Q: The target is a DUF497-containing protein from Alphaproteobacteria.

Target sequence: MFLTEFEWDESKRLSNIDKHGIDFEDAIEVFLSPLIVAARSMGDEERHIAVGTAAGHVIAVVYTMRSGRCRVISARKARTNERKAYHAQVLGRHSSGTNGLEQG

Starting binder sequence: QKKKKKKDDDDDDDFDDFFDDDDDEFTKNDPLNFALILALIKFFYKKLRRGGKISKRKLNKILNVLKKFAKFNKQFKKYYKLFMKAVQ

Predicted complex (target, then binder):
């Protein structure tokens, strides 16, 4: 069984809205859809970066795992390389070849 | 050549440094994390119970995820029923 709760510093939630226009309450929506994740050691803890969609935008969310909780640290719009990685890994798009038979 | 403001109290600078560039492992796919999805679902269900508003688009996204996994997980099945009842 995995984590059961999100947490964050309220002051950081508010400053993230002011700086990036993204509320942590909206940022966690990335976990409702396929996403890509990377991890790095930052000092003595491991931080994770999830790139996914929330409210129609591709965003990046930094979080760490503590004692069964997911602590959200920051959220911002995805950078160009992150969006490219997201599209390549999650949407499976190549140069343009979706082979749906859309209007055919 | 850029002047960097020292941002010791900002996680955003750590975030930006973390995305320094090319060599990151963020291109790895992870399996869906049911614990995080469920935590999100519980968070929004509590909001709904407190009379908070959830947009129709967000509600539909939650319902779609719940419906997809209800066959494989009892908690998703439970919350699918709870959300469907709440939107009546």

A: Every structure and every effect on binding described here is computed, not measured in an experiment.

Q: What does D21G+N29L do to the starting binder?

A: The result is expected to be a stronger binder and becomes the running best. Both changes are in loops. Binder N29 only grazes the target, whereas L29 rests against target P34 and R93. Position 21 stays marginal, brushing target N81 before and R40 after. Leucine's nonpolar contact is a plausible source of the gain, but the trial does not separate the two changes.

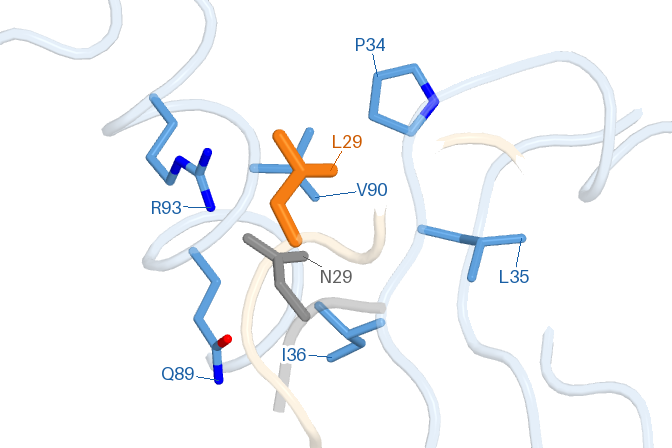
N29L near target P34, L35 and R93, with the old side chain gray, the new one orange and target residues blue. Here and below, any dashes link polar atoms that lie close in one sampled model; only those that persist from model to model count as bonds in the text.

Q: How does F15E+L29A compare with that?

A: It is expected to be a weaker binder, so neither change is kept. In the binder's first helix, F15 lies against a patch including target I49, A60, V62 and R76, while E15 offers just a hydrogen bond to target S74. Binder A29 leaves target P34 and R93 for packing and a backbone hydrogen bond with L35, and the pose shifts. A carboxylate probably covers the F15 patch poorly, though either change could be responsible.

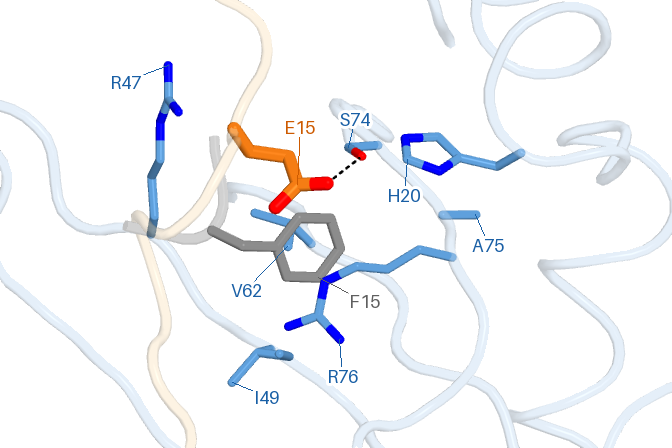
F15E among target I49, V62, S74, A75 and R76.

Q: What about D14N+F19K, both in the first helix?

A: A weaker binder is expected, and the running best stands. Binder D14 forms salt bridges with target K12 and R47, which neutral N14 cannot make. Binder F19 leans on target R79, while K19 finds no lasting partner. The pose also moves, and binder F15 loses part of its patch. The cost may come from the lost charge pairing, the lost ring or both.

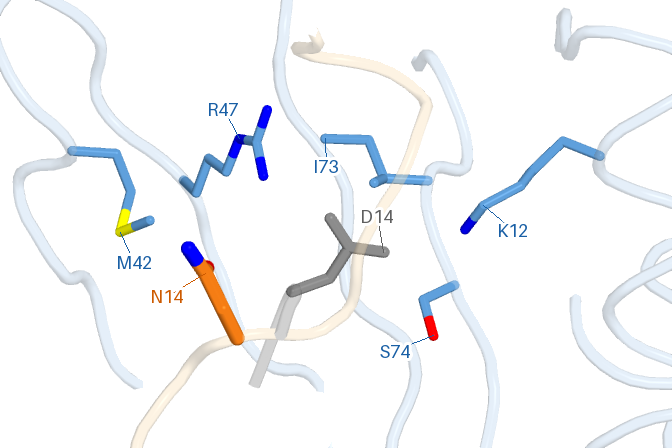
D14N with target K12, M42, R47, I73 and S74.

Q: What happens with D30K?

A: This one is expected to be a stronger binder, and K30 is carried forward. The binder loop keeps its backbone hydrogen bond to target L35, and the lysine adds contact with target V37, probably because its long hydrocarbon stem suits valine better than a short carboxylate does. The first helix also changes partners: binder F18 trades target A39 and R40 for M42, and binder F19 gains target R40 and I49.

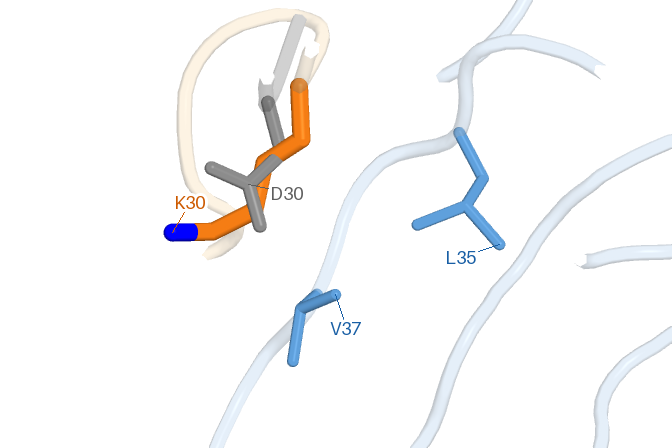
D30K beside target L35 and V37.

Q: And F44L, in the second helix?

A: The design is expected to be a weaker binder, so F44 stays. The phenylalanine touches target E25 and I28, whereas leucine holds no consistent contact. Elsewhere, binder F15 loses target I49 and A60, and binder L36 loses target M65, so the cost may extend beyond the changed position.

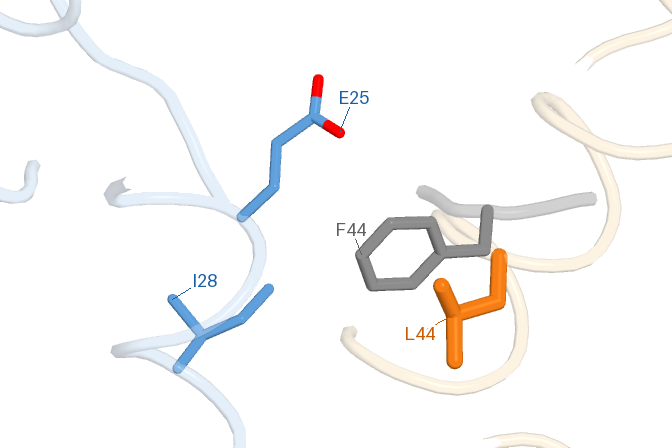
F44L with target E25 and I28.

Q: How does F44V fare?

A: It is expected to bind about as well as the running best and is not adopted. Valine also gives up target E25 and I28, so losing those contacts cannot by itself account for the leucine result. The contacts do not explain why valine is better tolerated.

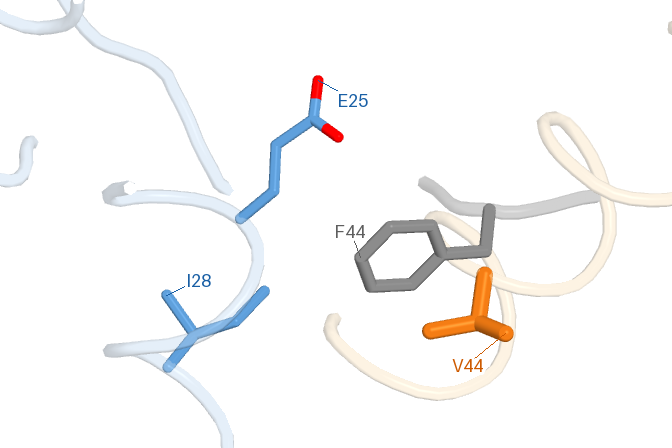
F44V with target E25 and I28.

Q: What does K47R do, further along that helix?

A: Predicted binding is essentially unchanged, and K47 remains. Lysine and arginine each form a salt bridge with target E25, which suggests that either positive side chain serves here.

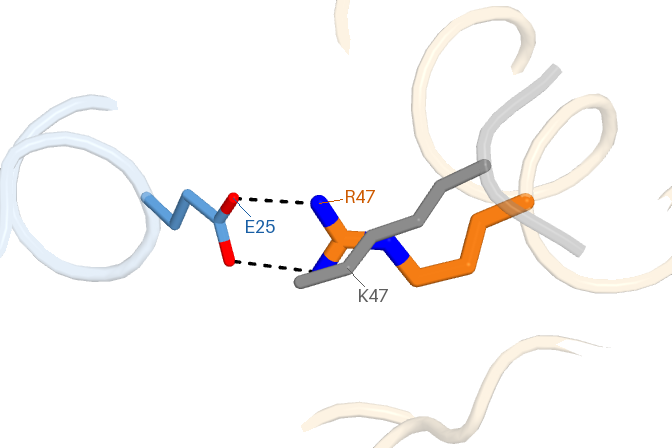
K47R next to target E25.

Q: What comes of L29R+A39D?

A: A far weaker binder is expected, and both changes are dropped. In the running best, binder L29 nestles among target P34, L35, Y86, Q89 and V90, while arginine only skims that region. In the second helix, binder A39 sits against target T4, E5 and F6; aspartate hydrogen-bonds to T4 and touches L3 but leaves E5 and F6. Both changes put charge where a nonpolar side chain fits, a likely cost that this trial cannot divide between them.

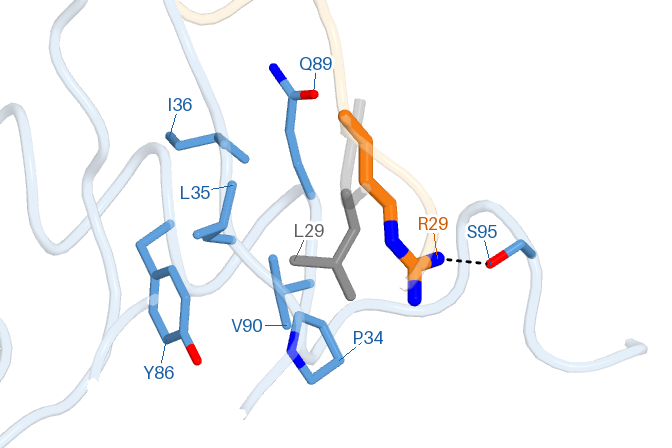
L29R near target P34, L35, Y86, Q89 and V90.

Q: What is the prediction for L36Q?

A: With this change alone, the design is expected to be a far weaker binder, so L36 is retained. From the second helix, the leucine reaches a hydrophobic cluster of target F6, F31, M65 and C70. Glutamine keeps only F31. Although similar in size, its polar amide is presumably a poor match for these aromatic and sulfur-containing side chains.

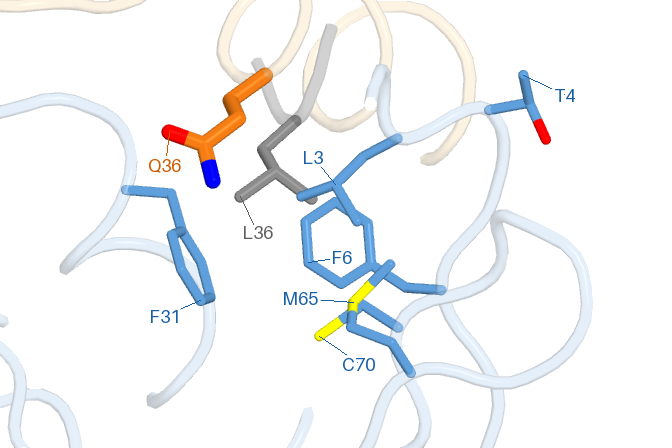
L36Q among target F6, F31, M65 and C70.

Q: How about the charge reversal D24K?

A: It is expected to be a stronger binder and becomes the running best. In the loop after the first helix, binder D24 pairs with target R40 but also sits near the negative target E82. Lysine turns that repulsion into a salt bridge with E82 and lies against target I49. Those gains appear to outweigh giving up R40 and coming close to the positive target R79.

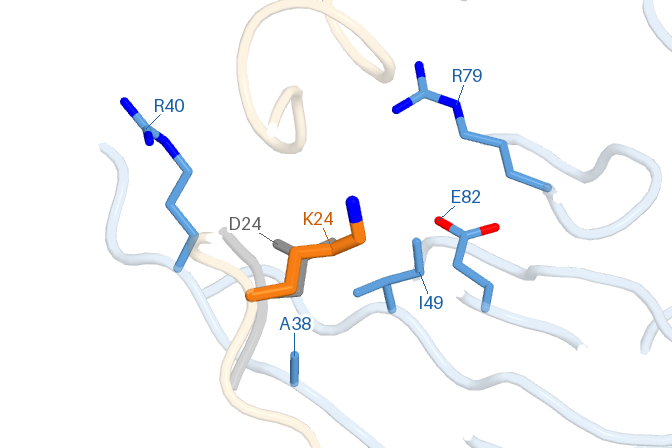
D24K with target A38, R40, I49, R79 and E82.

Q: What does F18Y+K28V give?

A: That pair is expected to make a far weaker binder and is discarded. Binder F18 touches target M42 and has a backbone hydrogen bond with target R40, whereas Y18 simply rests against R40. Loop position 28 contacts target Q89 with either side chain. Nearby, binder K24 loses target I49, and binder F26 loses target E82. The added hydroxyl or the branched valine may unsettle this stretch, but neither is tested alone.

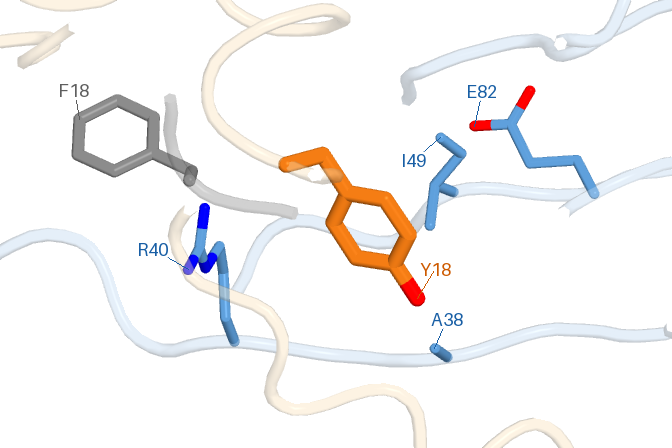
F18Y near target A38, R40, I49 and E82, with the old binder overlaid on the new pose.

Q: What does F44L do now that the binder carries K24?

A: Again a weaker binder is expected, and F44 is kept. Leucine lets go of target E25 and I28. Binder F43 picks up I28, and binder I62 replaces V65 against target L32, but these adjustments apparently do not compensate.

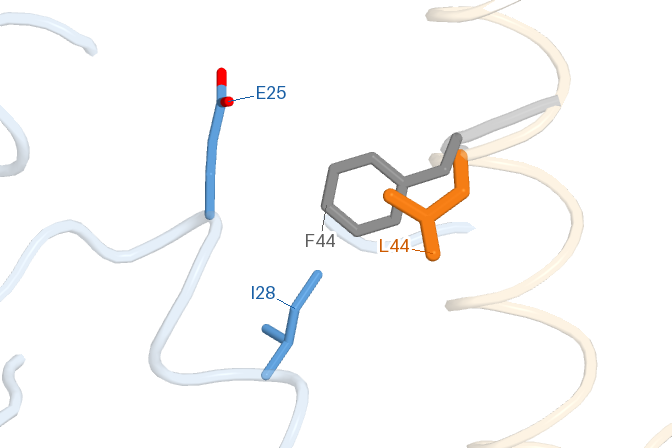
F44L beside target E25 and I28.

Q: And K24V+F44Y?

A: This combination is expected to be a weaker binder, leaving the running best as it is. Binder V24 touches target A38 but lacks the lysine's salt bridge to target E82 and its contact with I49. Binder Y44 stays on target I28 and hydrogen-bonds to the backbone of target E25. The missing salt bridge is a plausible cost, though the tyrosine may contribute too.

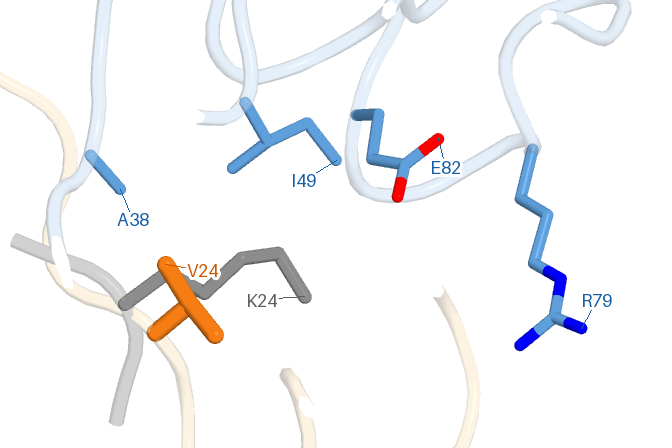
K24V with target A38, I49, R79 and E82.

Q: What about F44Y alone?

A: It too is expected to be a weaker binder and is set aside, so K24V need not explain the previous loss. Tyrosine again replaces packing against target E25 with a hydrogen bond to its backbone. Binder K58 loses its own bond to that backbone, and binder I37 loses target L32. The hydroxyl may therefore just displace an existing interaction.

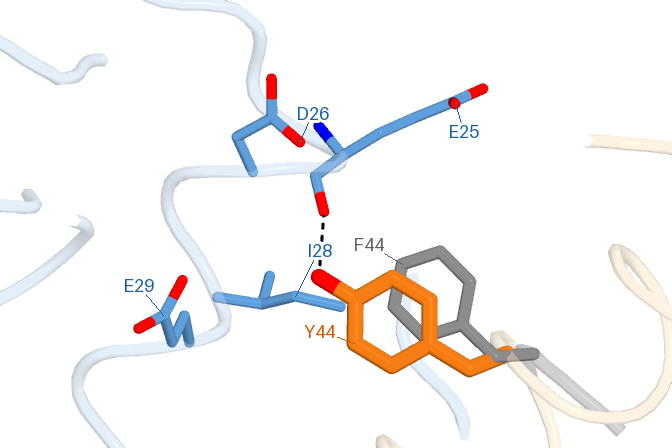
F44Y near target E25, D26, I28 and E29.

Q: How does D10R turn out?

A: Neither a stronger nor a weaker binder is expected, and D10 stays. In the loop before the first helix, the aspartate forms a salt bridge with target K19. Arginine instead lies against target R66, despite their like charges. That tolerance suggests this particular salt bridge contributes little.

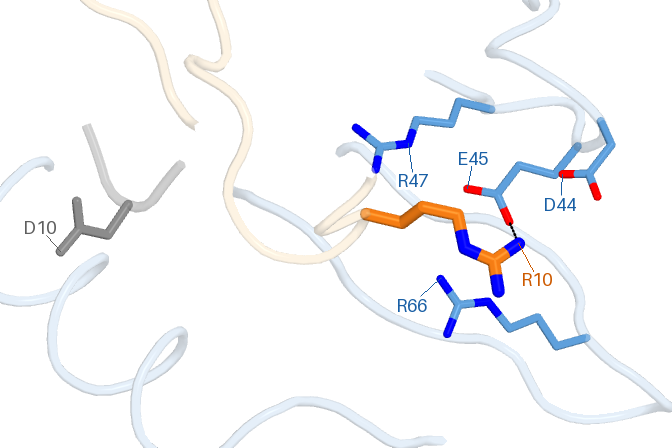
D10R with target D44, E45, R47 and R66, the old binder superimposed on the new pose.

Q: What does V65M do in the third helix?

A: Expected binding stays about level, so the change is not taken up. Valine and methionine both rest on target L32, and the longer side chain finds no additional partner.

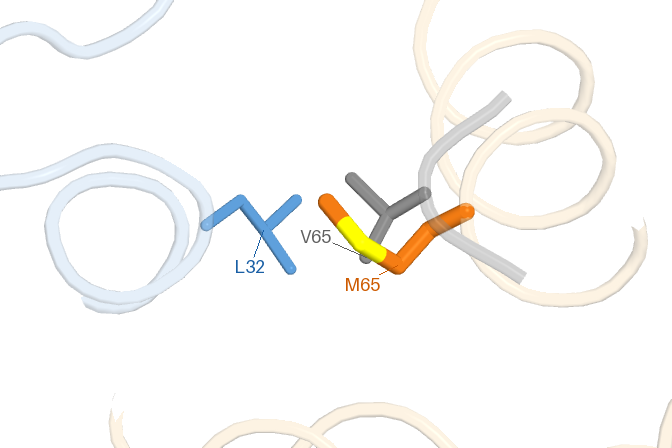
V65M beside target L32.

Q: And D8E?

A: The design is expected to be a comparable binder, and D8 remains. Neither acid holds a lasting contact with the target from this loop position, so the extra methylene probably has nothing to act on.

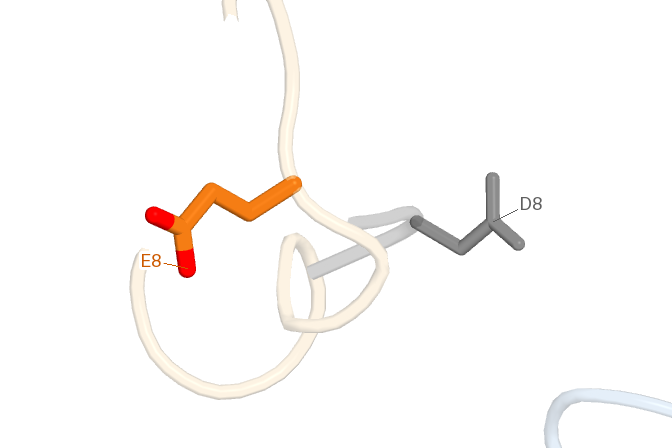
D8E with the old binder overlaid on the new pose and no target residue near enough to draw.

Q: What happens with T27Y?

A: No real difference in binding is predicted, and T27 is kept. This binder loop residue pairs backbone to backbone with target V37. Tyrosine gives up that pairing but spreads over target I36, V37, A38, I49 and V51. The pose shifts, with binder K24 losing target I49 and binder F18 losing target M42, so gains and losses may cancel.

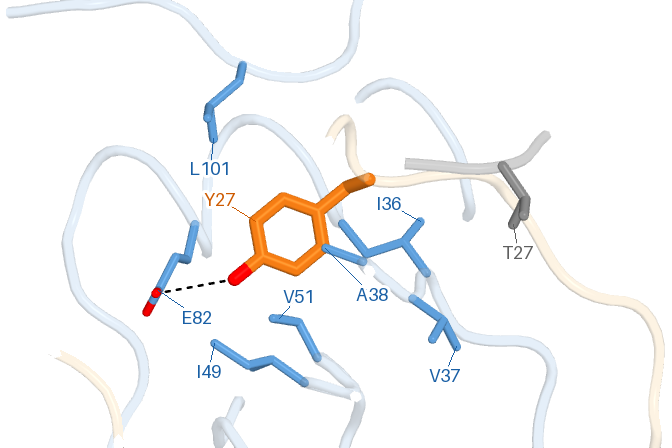
T27Y among target I36, V37, A38, I49 and V51, with the old binder placed on the new pose.

Q: What about D12N?

A: It is expected to be about as strong a binder as the running best, which stays unchanged. Binder D12, in the loop before the first helix, has no stable partner, and asparagine only brushes target K19. The charge here seems to matter little.

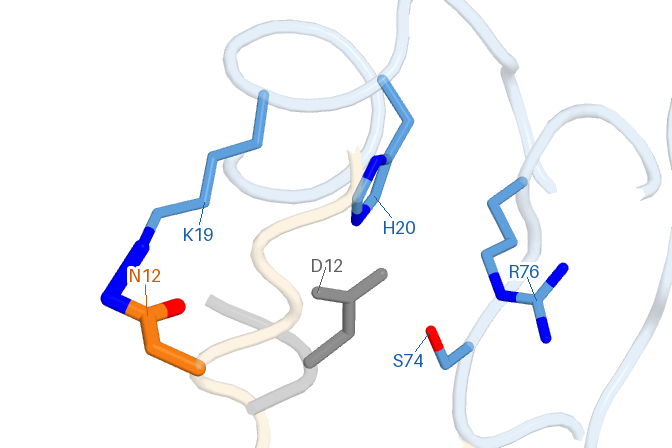
D12N near target K19, H20, S74 and R76.

Q: Which design is best overall?

A: It carries D21G+D24K+N29L+D30K and is expected to be a far stronger binder than the starting design, with a confidently predicted interface.

Final binder sequence: QKKKKKKDDDDDDDFDDFFDGDDKEFTKLKPLNFALILALIKFFYKKLRRGGKISKRKLNKILNVLKKFAKFNKQFKKYYKLFMKAVQ

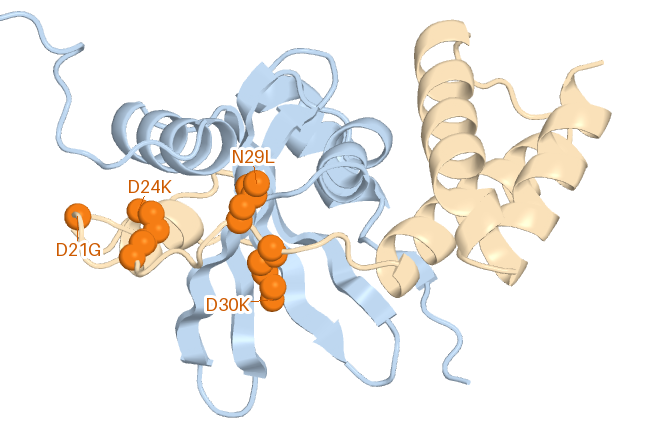
The whole final complex, with the target pale blue, the binder pale orange and side chains that differ from the start as orange spheres.

Q: What does this target want from a binder?

A: The predictions favor nonpolar side chains on the target's hydrophobic patches. The clearest case is binder L36 against target F6, F31, M65 and C70. Binder F15, F18 and F19 in the first helix, L29 in the loop and the small A39 also look worth keeping, although their evidence comes from paired changes. At binder position 44, phenylalanine is favored over leucine and tyrosine, while valine is tolerated. Binder F26 and L40 contribute packing too, but are untested.

Lysine is favored at binder position 24, where it pairs with target E82, and at 30, where it lies on target V37 while the loop's backbone bonds to target L35 and V37. Either lysine or arginine suits binder position 47, opposite target E25. The changes tried at binder positions 8, 10, 12, 27 and 65 make little predicted difference.

The predictions argue most strongly against polar glutamine at binder position 36, charges at 29 and 39 together, and F18Y+K28V. They also caution against trading nonpolar packing for a new hydrogen bond, a trade seen in the designs carrying F15E, A39D and F44Y, all expected to be weaker binders.